Tuning a minibinder against a Methanobrevibacter YokE-like PH domain

The starting design is a 64-residue, three-helix minibinder that lays its first two helices against a YokE-like PH domain-containing protein from Methanobrevibacter. All structures and binding outcomes here are computed predictions, with nothing measured experimentally.

Target sequence: MVKKPSEEVLKAHNDAEIIIKENNIDRFLLNMFMDKKGINRFHTTPELVNEFLNSDWFLNLDLKCLLQINDESKRIRTNAYLTKNKIIFKEKADISISYDSIMDCKIDGKKVDIICDDVSYKVMFTNRNLAELFFDYISSQS

Starting binder: MSPEQRREAAARIRRYFLEFLEEGREAGYGPEDMPEIKRVYAENAIDRFRAFTKEEILEIIADL

This is the structural model for those sequences.
Amino acid sequence: MVKKPSEEVLKAHNDAEIIIKENNIDRFLLNMFMDKKGINRFHTTPELVNEFLNSDWFLNLDLKCLLQINDESKRIRTNAYLTKNKIIFKEKADISISYDSIMDCKIDGKKVDIICDDVSYKVMFTNRNLAELFFDYISSQS
Amino acid sequence: MSPEQRREAAARIRRYFLEFLEEGREAGYGPEDMPEIKRVYAENAIDRFRAFTKEEILEIIADL
Repeated sequence: MVKKPSEEVLKAHNDAEIIIKENNIDRFLLNMFMDKKGINRFHTTPELVNEFLNSDWFLNLDLKCLLQINDESKRIRTNAYLTKNKIIFKEKADISISYDSIMDCKIDGKKVDIICDDVSYKVMFTNRNLAELFFDYISSQS
Repeated sequence: MSPEQRREAAARIRRYFLEFLEEGREAGYGPEDMPEIKRVYAENAIDRFRAFTKEEILEIIADL
């Protein structure tokens, strides 16, 4: 039998909402933090929100991917790091893409195409959800 | 945002809402909670889909 949430669970969720509003927390970022920890979005607590506020998770959000440059056959296994002003592909690639340099961005399933003036990138993620997170974040920075 | 990009985003808004609903069911929420679930979803979704207002998101999921 699926249990209804207890009053204690509902109170914790409501208390968490107060902290979210008081600190103007970006709910997209908080949801990514919770998703990475495997926590259901309905199970937000004040403790979890405070953990988010006290962490440098923003600088540690890494998205495993395969990077292809200019349709070359080589694919580079790396991690994409999403920062305020640029995408960083660190391992084995050492490439930065300023959001200001992106002319177009397209998503198709697990793949995101990034078109810059002189170069194009195809970034393949392990699943559609990661590709969509990557695409939505980049789109919000344009 | 192009009209095509906007339609594609709206489709994803709907799909993510259905996923959010499933998470709610796993947490013990039922059909009687639908108005609250939709309101909470829209409050969360505007940070991801910044080209949309909360009202537009609620309209996109209204029939679900």

Binder Phe20, Glu23 and Ala27 on helix 1, with Tyr29 in the following loop, gather around target Phe42. Binder Arg12, Arg15 and Arg48 face an acidic patch at target Glu132 and Asp136, while helix 2 crosses target Asp26, Arg27 and Phe28. Each candidate is compared with its parent, the best design so far.

With Glu19 to Trp and Asn44 to Gln, predicted association deteriorates sharply. Binder Glu19 only grazes target Arg41, whereas Asn44 rests against target Arg27 and hydrogen bonds to Asn31. A longer amide might overshoot that partner, but the candidate has no reliable pose, and the bulky tryptophan could also be responsible.

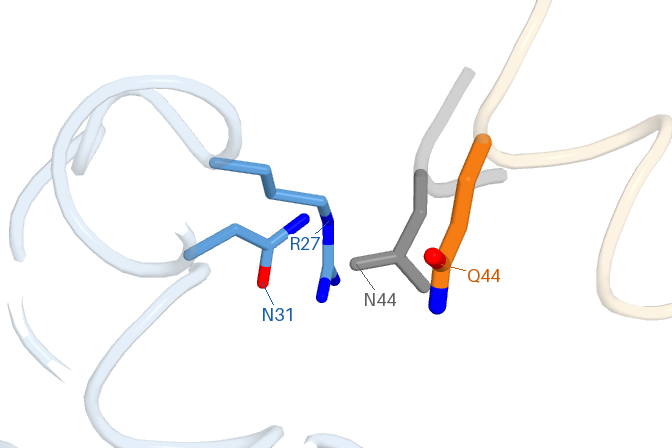
Asn44 to Gln, with the old side chain gray, the new one orange, and target Arg27 and Asn31 blue. Each close-up shows one of several predicted models, with close polar atoms joined by dashes; only those that persist from model to model count as bonds in the text.

Calculations indicate that Arg12 to Asn with Asp47 to Gln strongly disfavors complex formation. In the parent, Arg12 forms a salt bridge with target Asp136, and Asp47 hydrogen bonds to the backbone of target Arg27. Asparagine cannot supply the charge and glutamine changes the reach, so either could account for the drop.

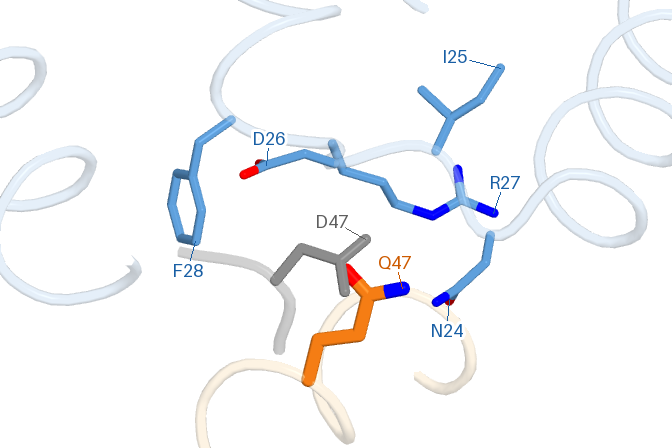
Asp47 to Gln beside target residues Asn24 through Phe28.

The candidate carrying Tyr16 to Phe and Arg48 to Val has far lower predicted affinity than the parent. Phenylalanine lacks the hydroxyl for hydrogen bonding to target Glu132. Valine lacks the length and charge with which arginine lies against target Phe28 and pairs with Asp136. The two effects cannot be separated.

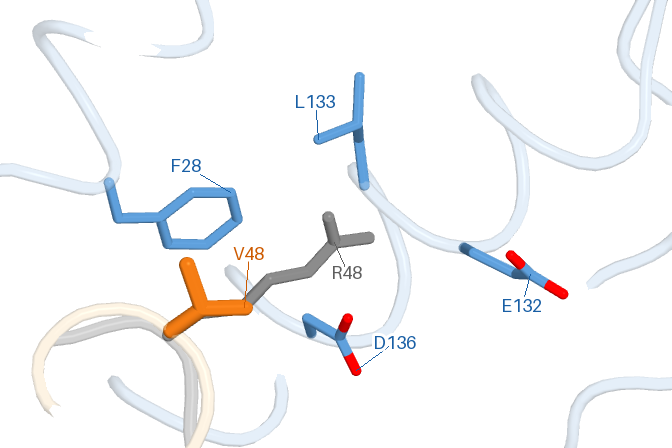
Arg48 to Val, overlaid on the parent's pose, with target Phe28, Glu132, Leu133 and Asp136.

With Asp47 to Pro, modelled association seems to weaken. Although this helix 2 aspartate sits near the like charge of target Asp26, it nestles against Arg27 and Phe28. Proline probably sacrifices the hydrogen bond to the target backbone and, having no amide hydrogen, may also distort the helix.

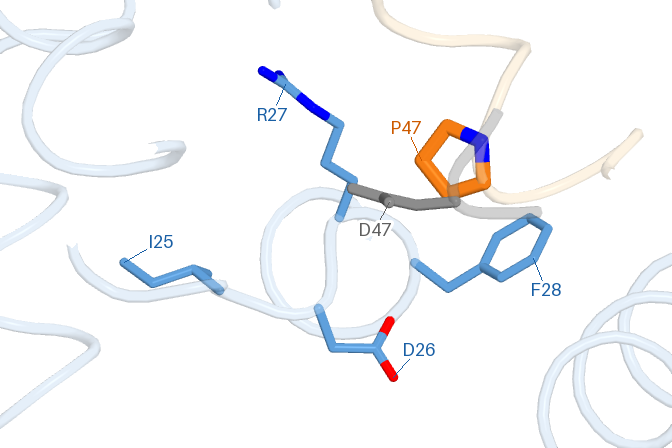
Asp47 to Pro with target Ile25, Asp26, Arg27 and Phe28.

Gly24 to Met is calculated to disfavor the complex. This helix 1 glycine just brushes target Phe42, among binder residues that already surround the ring. The candidate cannot be placed with confidence, but a reasonable reading is that there is no room for a long side chain.

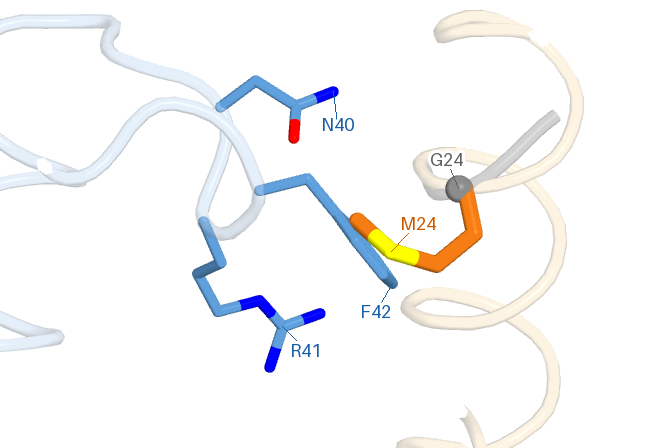
Gly24 to Met, overlaid on the parent's pose, with target Asn40, Arg41 and Phe42.

Glu43 to Leu gives higher predicted affinity. The helix 2 glutamate sits close to target Glu17, acid against acid, whereas leucine packs against target Arg27. Relief of repulsion and added nonpolar contact probably both help, since an arginine's hydrocarbon stem makes a useful packing surface. This candidate replaces the starting design as the parent.

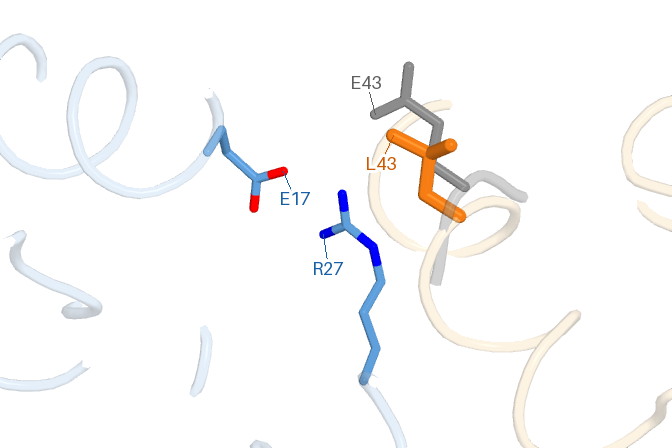
Glu43 to Leu with target Glu17 and Arg27.

With Phe20 to Ile, predicted association falls off steeply. The parent's helix 1 ring lies against target Arg41 and Phe42. Isoleucine is also hydrophobic, but it is shorter and branched near the backbone, which suggests that this site depends on the reach and flat face of a ring.

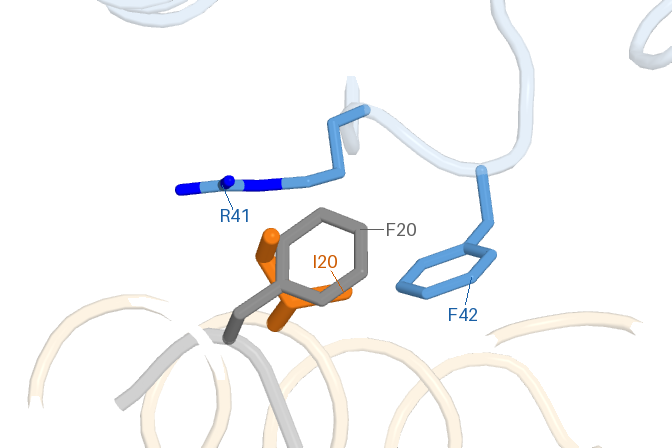
Phe20 to Ile with target Arg41 and Phe42.

The calculations have Arg50 to Gln strongly disfavoring complex formation. From the loop after helix 2, the arginine pairs with target Asp26 and touches Ser140, hydrogen bonding to its backbone. Glutamine is polar but neutral, so the missing charge is a likely cause, especially with binder Asp47 also near target Asp26.

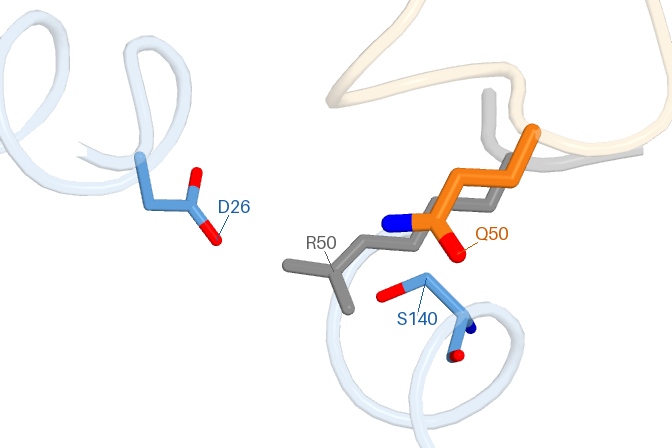
Arg50 to Gln with target Asp26 and Ser140.

Predicted affinity for Asp33 to Gln is lower than the parent's. The helix 2 aspartate forms a salt bridge with target Lys4, while glutamine finds no lasting partner. The effect seems to spread: binder Glu32 also loses Lys4, Asp47 stops packing against target Arg27, and Arg50 loses its hydrogen bond to target Ser140. A new contact between binder Arg48 and target Leu133 apparently does not compensate.

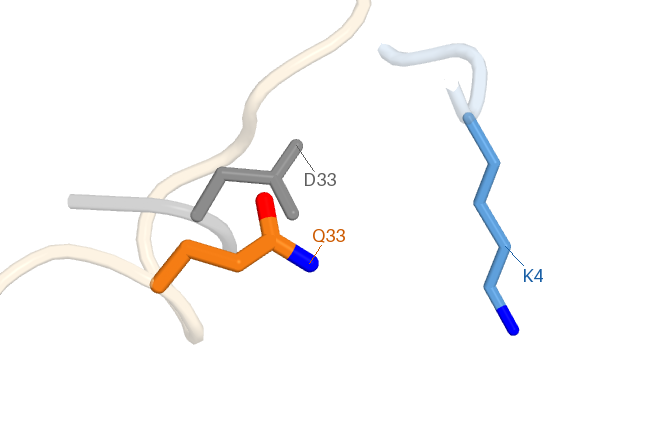
Asp33 to Gln with target Lys4.

With Val40 to Tyr, modelled association seems to improve. Valine at this helix 2 position makes no consistent contact. Tyrosine reaches target His13, Glu17 and Phe42 and hydrogen bonds to the first two, so a ring with a polar tip appears well matched to this mixed surface. Binder Glu23 gives up its packing against target Asn40. Tyr40 joins Leu43 in the parent.

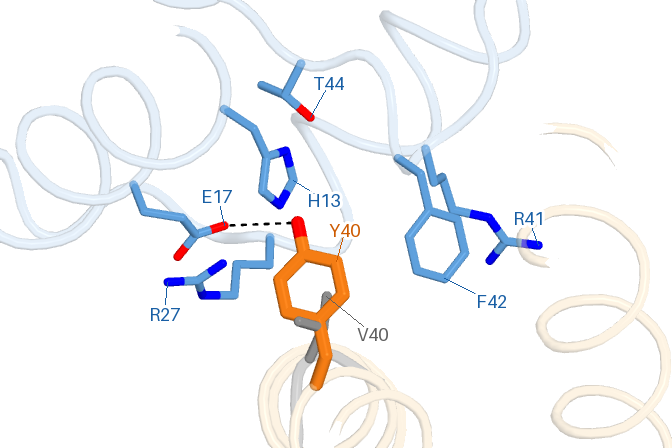
Val40 to Tyr with target His13, Glu17, Arg27, Arg41, Phe42 and Thr44.

Arg12 to Ala together with Asn44 to Asp is computed to disfavor the complex heavily. Alanine cannot pair with target Asp136, and aspartate swaps the amide facing target Asn31 for a charged group that cannot donate a hydrogen bond. As before, neither position is changed alone, so the blame stays unassigned.

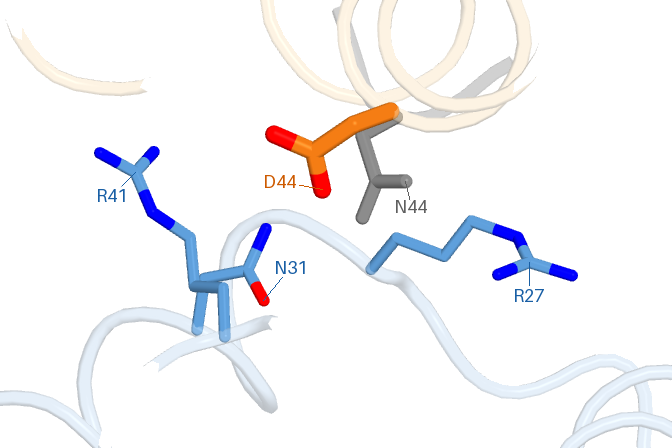
Asn44 to Asp, overlaid on the parent's pose, with target Arg27, Asn31 and Arg41.

The Ala27 to Lys candidate has much lower expected affinity. Alanine's methyl group, at the end of helix 1, tucks against target Phe42 and His43. A long, charged lysine probably cannot fit that close approach.

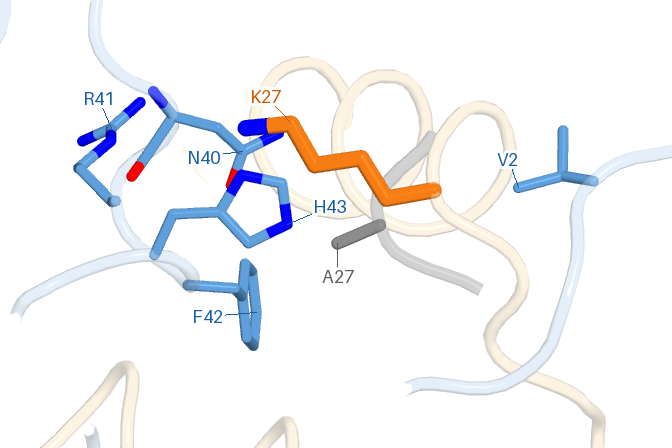
Ala27 to Lys, overlaid on the parent's pose, with target Val2 and Asn40 through His43.

With Glu26 to His and Gly28 to Asn, predicted association worsens greatly. Binder Glu26 lightly touches target Val2 and Asn40, and Gly28 skims target Val2 through Pro5. Such faint contacts do not explain the result. The turn out of helix 1 may need glycine's flexibility, though histidine could matter too.

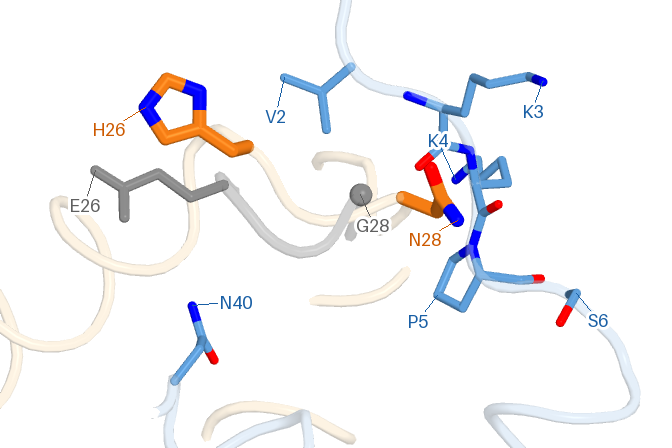
Glu26 to His and Gly28 to Asn, overlaid on the parent's pose, with target Val2 through Ser6 and Asn40.

Calculations indicate that Arg50 to Lys is about neutral toward complex formation. Lysine keeps both the salt bridge to target Asp26 and the contact with Ser140. Set beside the glutamine result, this suggests that positive charge matters more here than arginine's particular shape. The parent keeps Arg50.

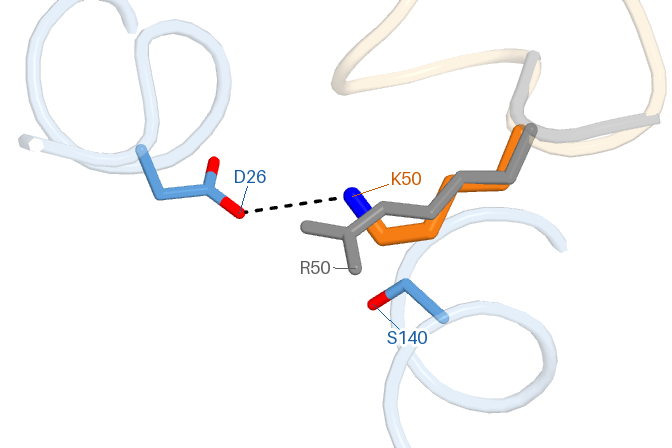
Arg50 to Lys with target Asp26 and Ser140.

The candidate with Arg48 to His and Lys54 to Glu has higher predicted affinity. At the end of helix 2, histidine gives up the salt bridge to target Asp136 but still lies against it and Phe28, adding packing and a backbone-to-backbone hydrogen bond with Tyr137. Position 54, on helix 3, has no steady contact in either form.

Elsewhere, binder Met1 meets target Phe135, Arg12 gains a salt bridge to target Glu132, Glu23 packs against target Asn40 again, and Arg15 no longer sits near the like charge of target Arg128. Binder Tyr16 loses its hydrogen bond to target Glu132, and Arg50 its packing against target Ser140. Neither mutation is tested alone, so the gain belongs to the pair, and both pass into the parent.

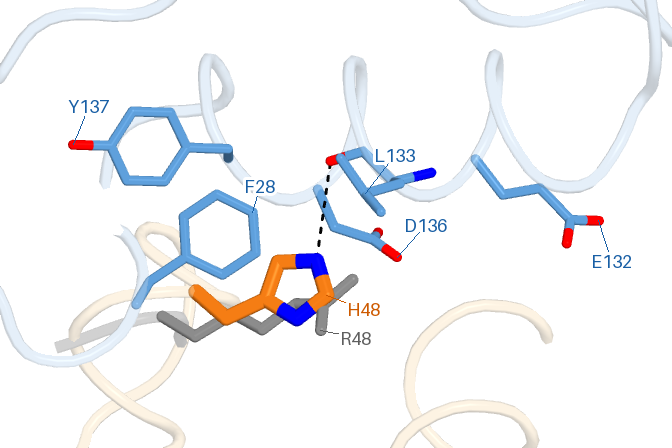
Arg48 to His with target Phe28, Glu132, Leu133, Asp136 and Tyr137.

With Glu32 to Leu, computed association deteriorates badly. The glutamate, early in helix 2, forms a salt bridge with target Lys4 that leucine cannot make. Together with the result at binder Asp33, this points to a preference for acids beside that lysine.

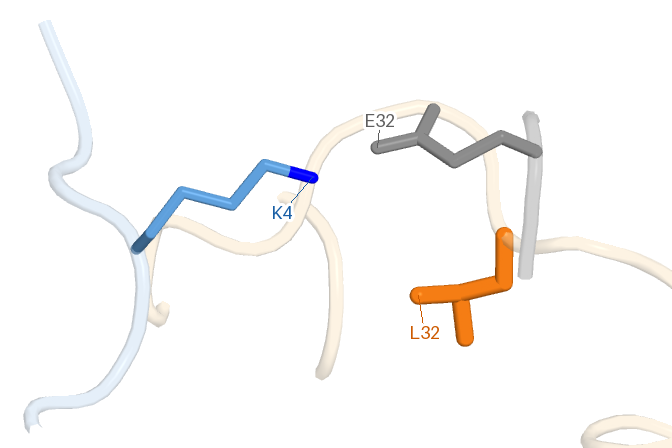
Glu32 to Leu, overlaid on the parent's pose, with target Lys4.

Tyr29 to Met strongly disfavors the complex in the calculations. The loop tyrosine rests against target Pro5 and Phe42, both good partners for an aromatic ring. Flexible methionine presumably cannot offer the same broad, rigid surface.

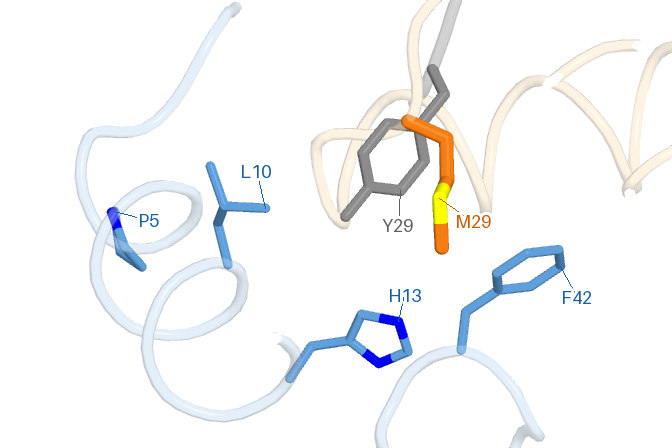
Tyr29 to Met with target Pro5, Leu10, His13 and Phe42.

For Gly30 to Glu, predicted affinity is far below the parent's. This loop glycine makes only glancing contact with target Lys4, where an acid might look welcome, so the contacts leave the loss unexplained. The loop may need a backbone shape that glycine adopts more easily.

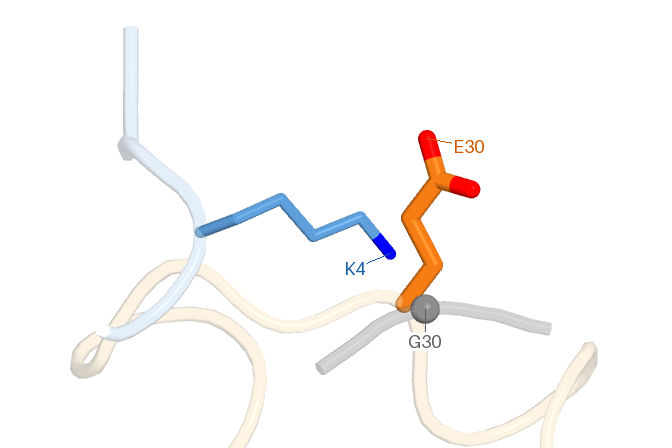
Gly30 to Glu, overlaid on the parent's pose, with target Lys4.

The best design overall carries Val40 to Tyr, Glu43 to Leu, Arg48 to His and Lys54 to Glu. Its predicted binding is far better than the start's, and its interface is modelled with confidence. In this model, binder Arg50 lies against target Tyr99 and Tyr137 and makes backbone hydrogen bonds with Asp136 and Gln141, so its earlier pairing with Asp26 may be only one of its options.

Final binder: MSPEQRREAAARIRRYFLEFLEEGREAGYGPEDMPEIKRYYALNAIDHFRAFTEEEILEIIADL

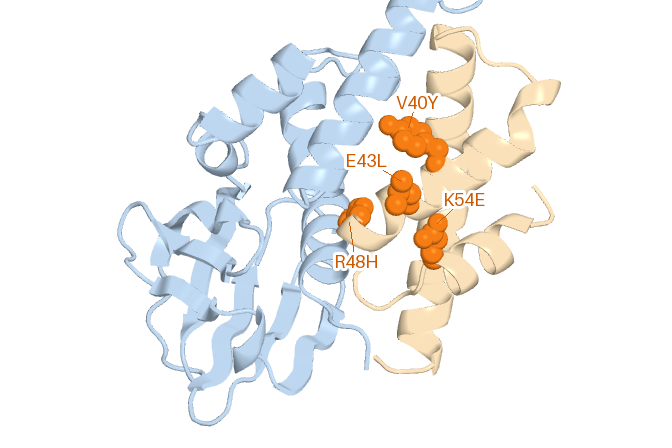
The final complex, with the target pale blue, the binder pale orange and side chains that differ from the start as orange spheres.

The predictions favor a binder that surrounds target Phe42 with aromatic rings at positions 20, 29 and 40, the last with a polar tip for target His13 and Glu17, while positions 24 and 27 stay small. They favor acids at binder positions 32 and 33 for target Lys4, nonpolar leucine at 43, aspartate at 47 and a positive charge at 50. Binder Arg12 at the acidic patch, Glu23 against target Arg41, Asn44 against target Asn31 and His48 against target Tyr137 also carry the modelled interface, though none is tested alone. The predictions argue against placing an acid beside target Glu17, putting proline at binder position 47, trading the rings at 20 and 29 for nonaromatic side chains, or replacing the binder's loop glycine at 30 and possibly the one at 28.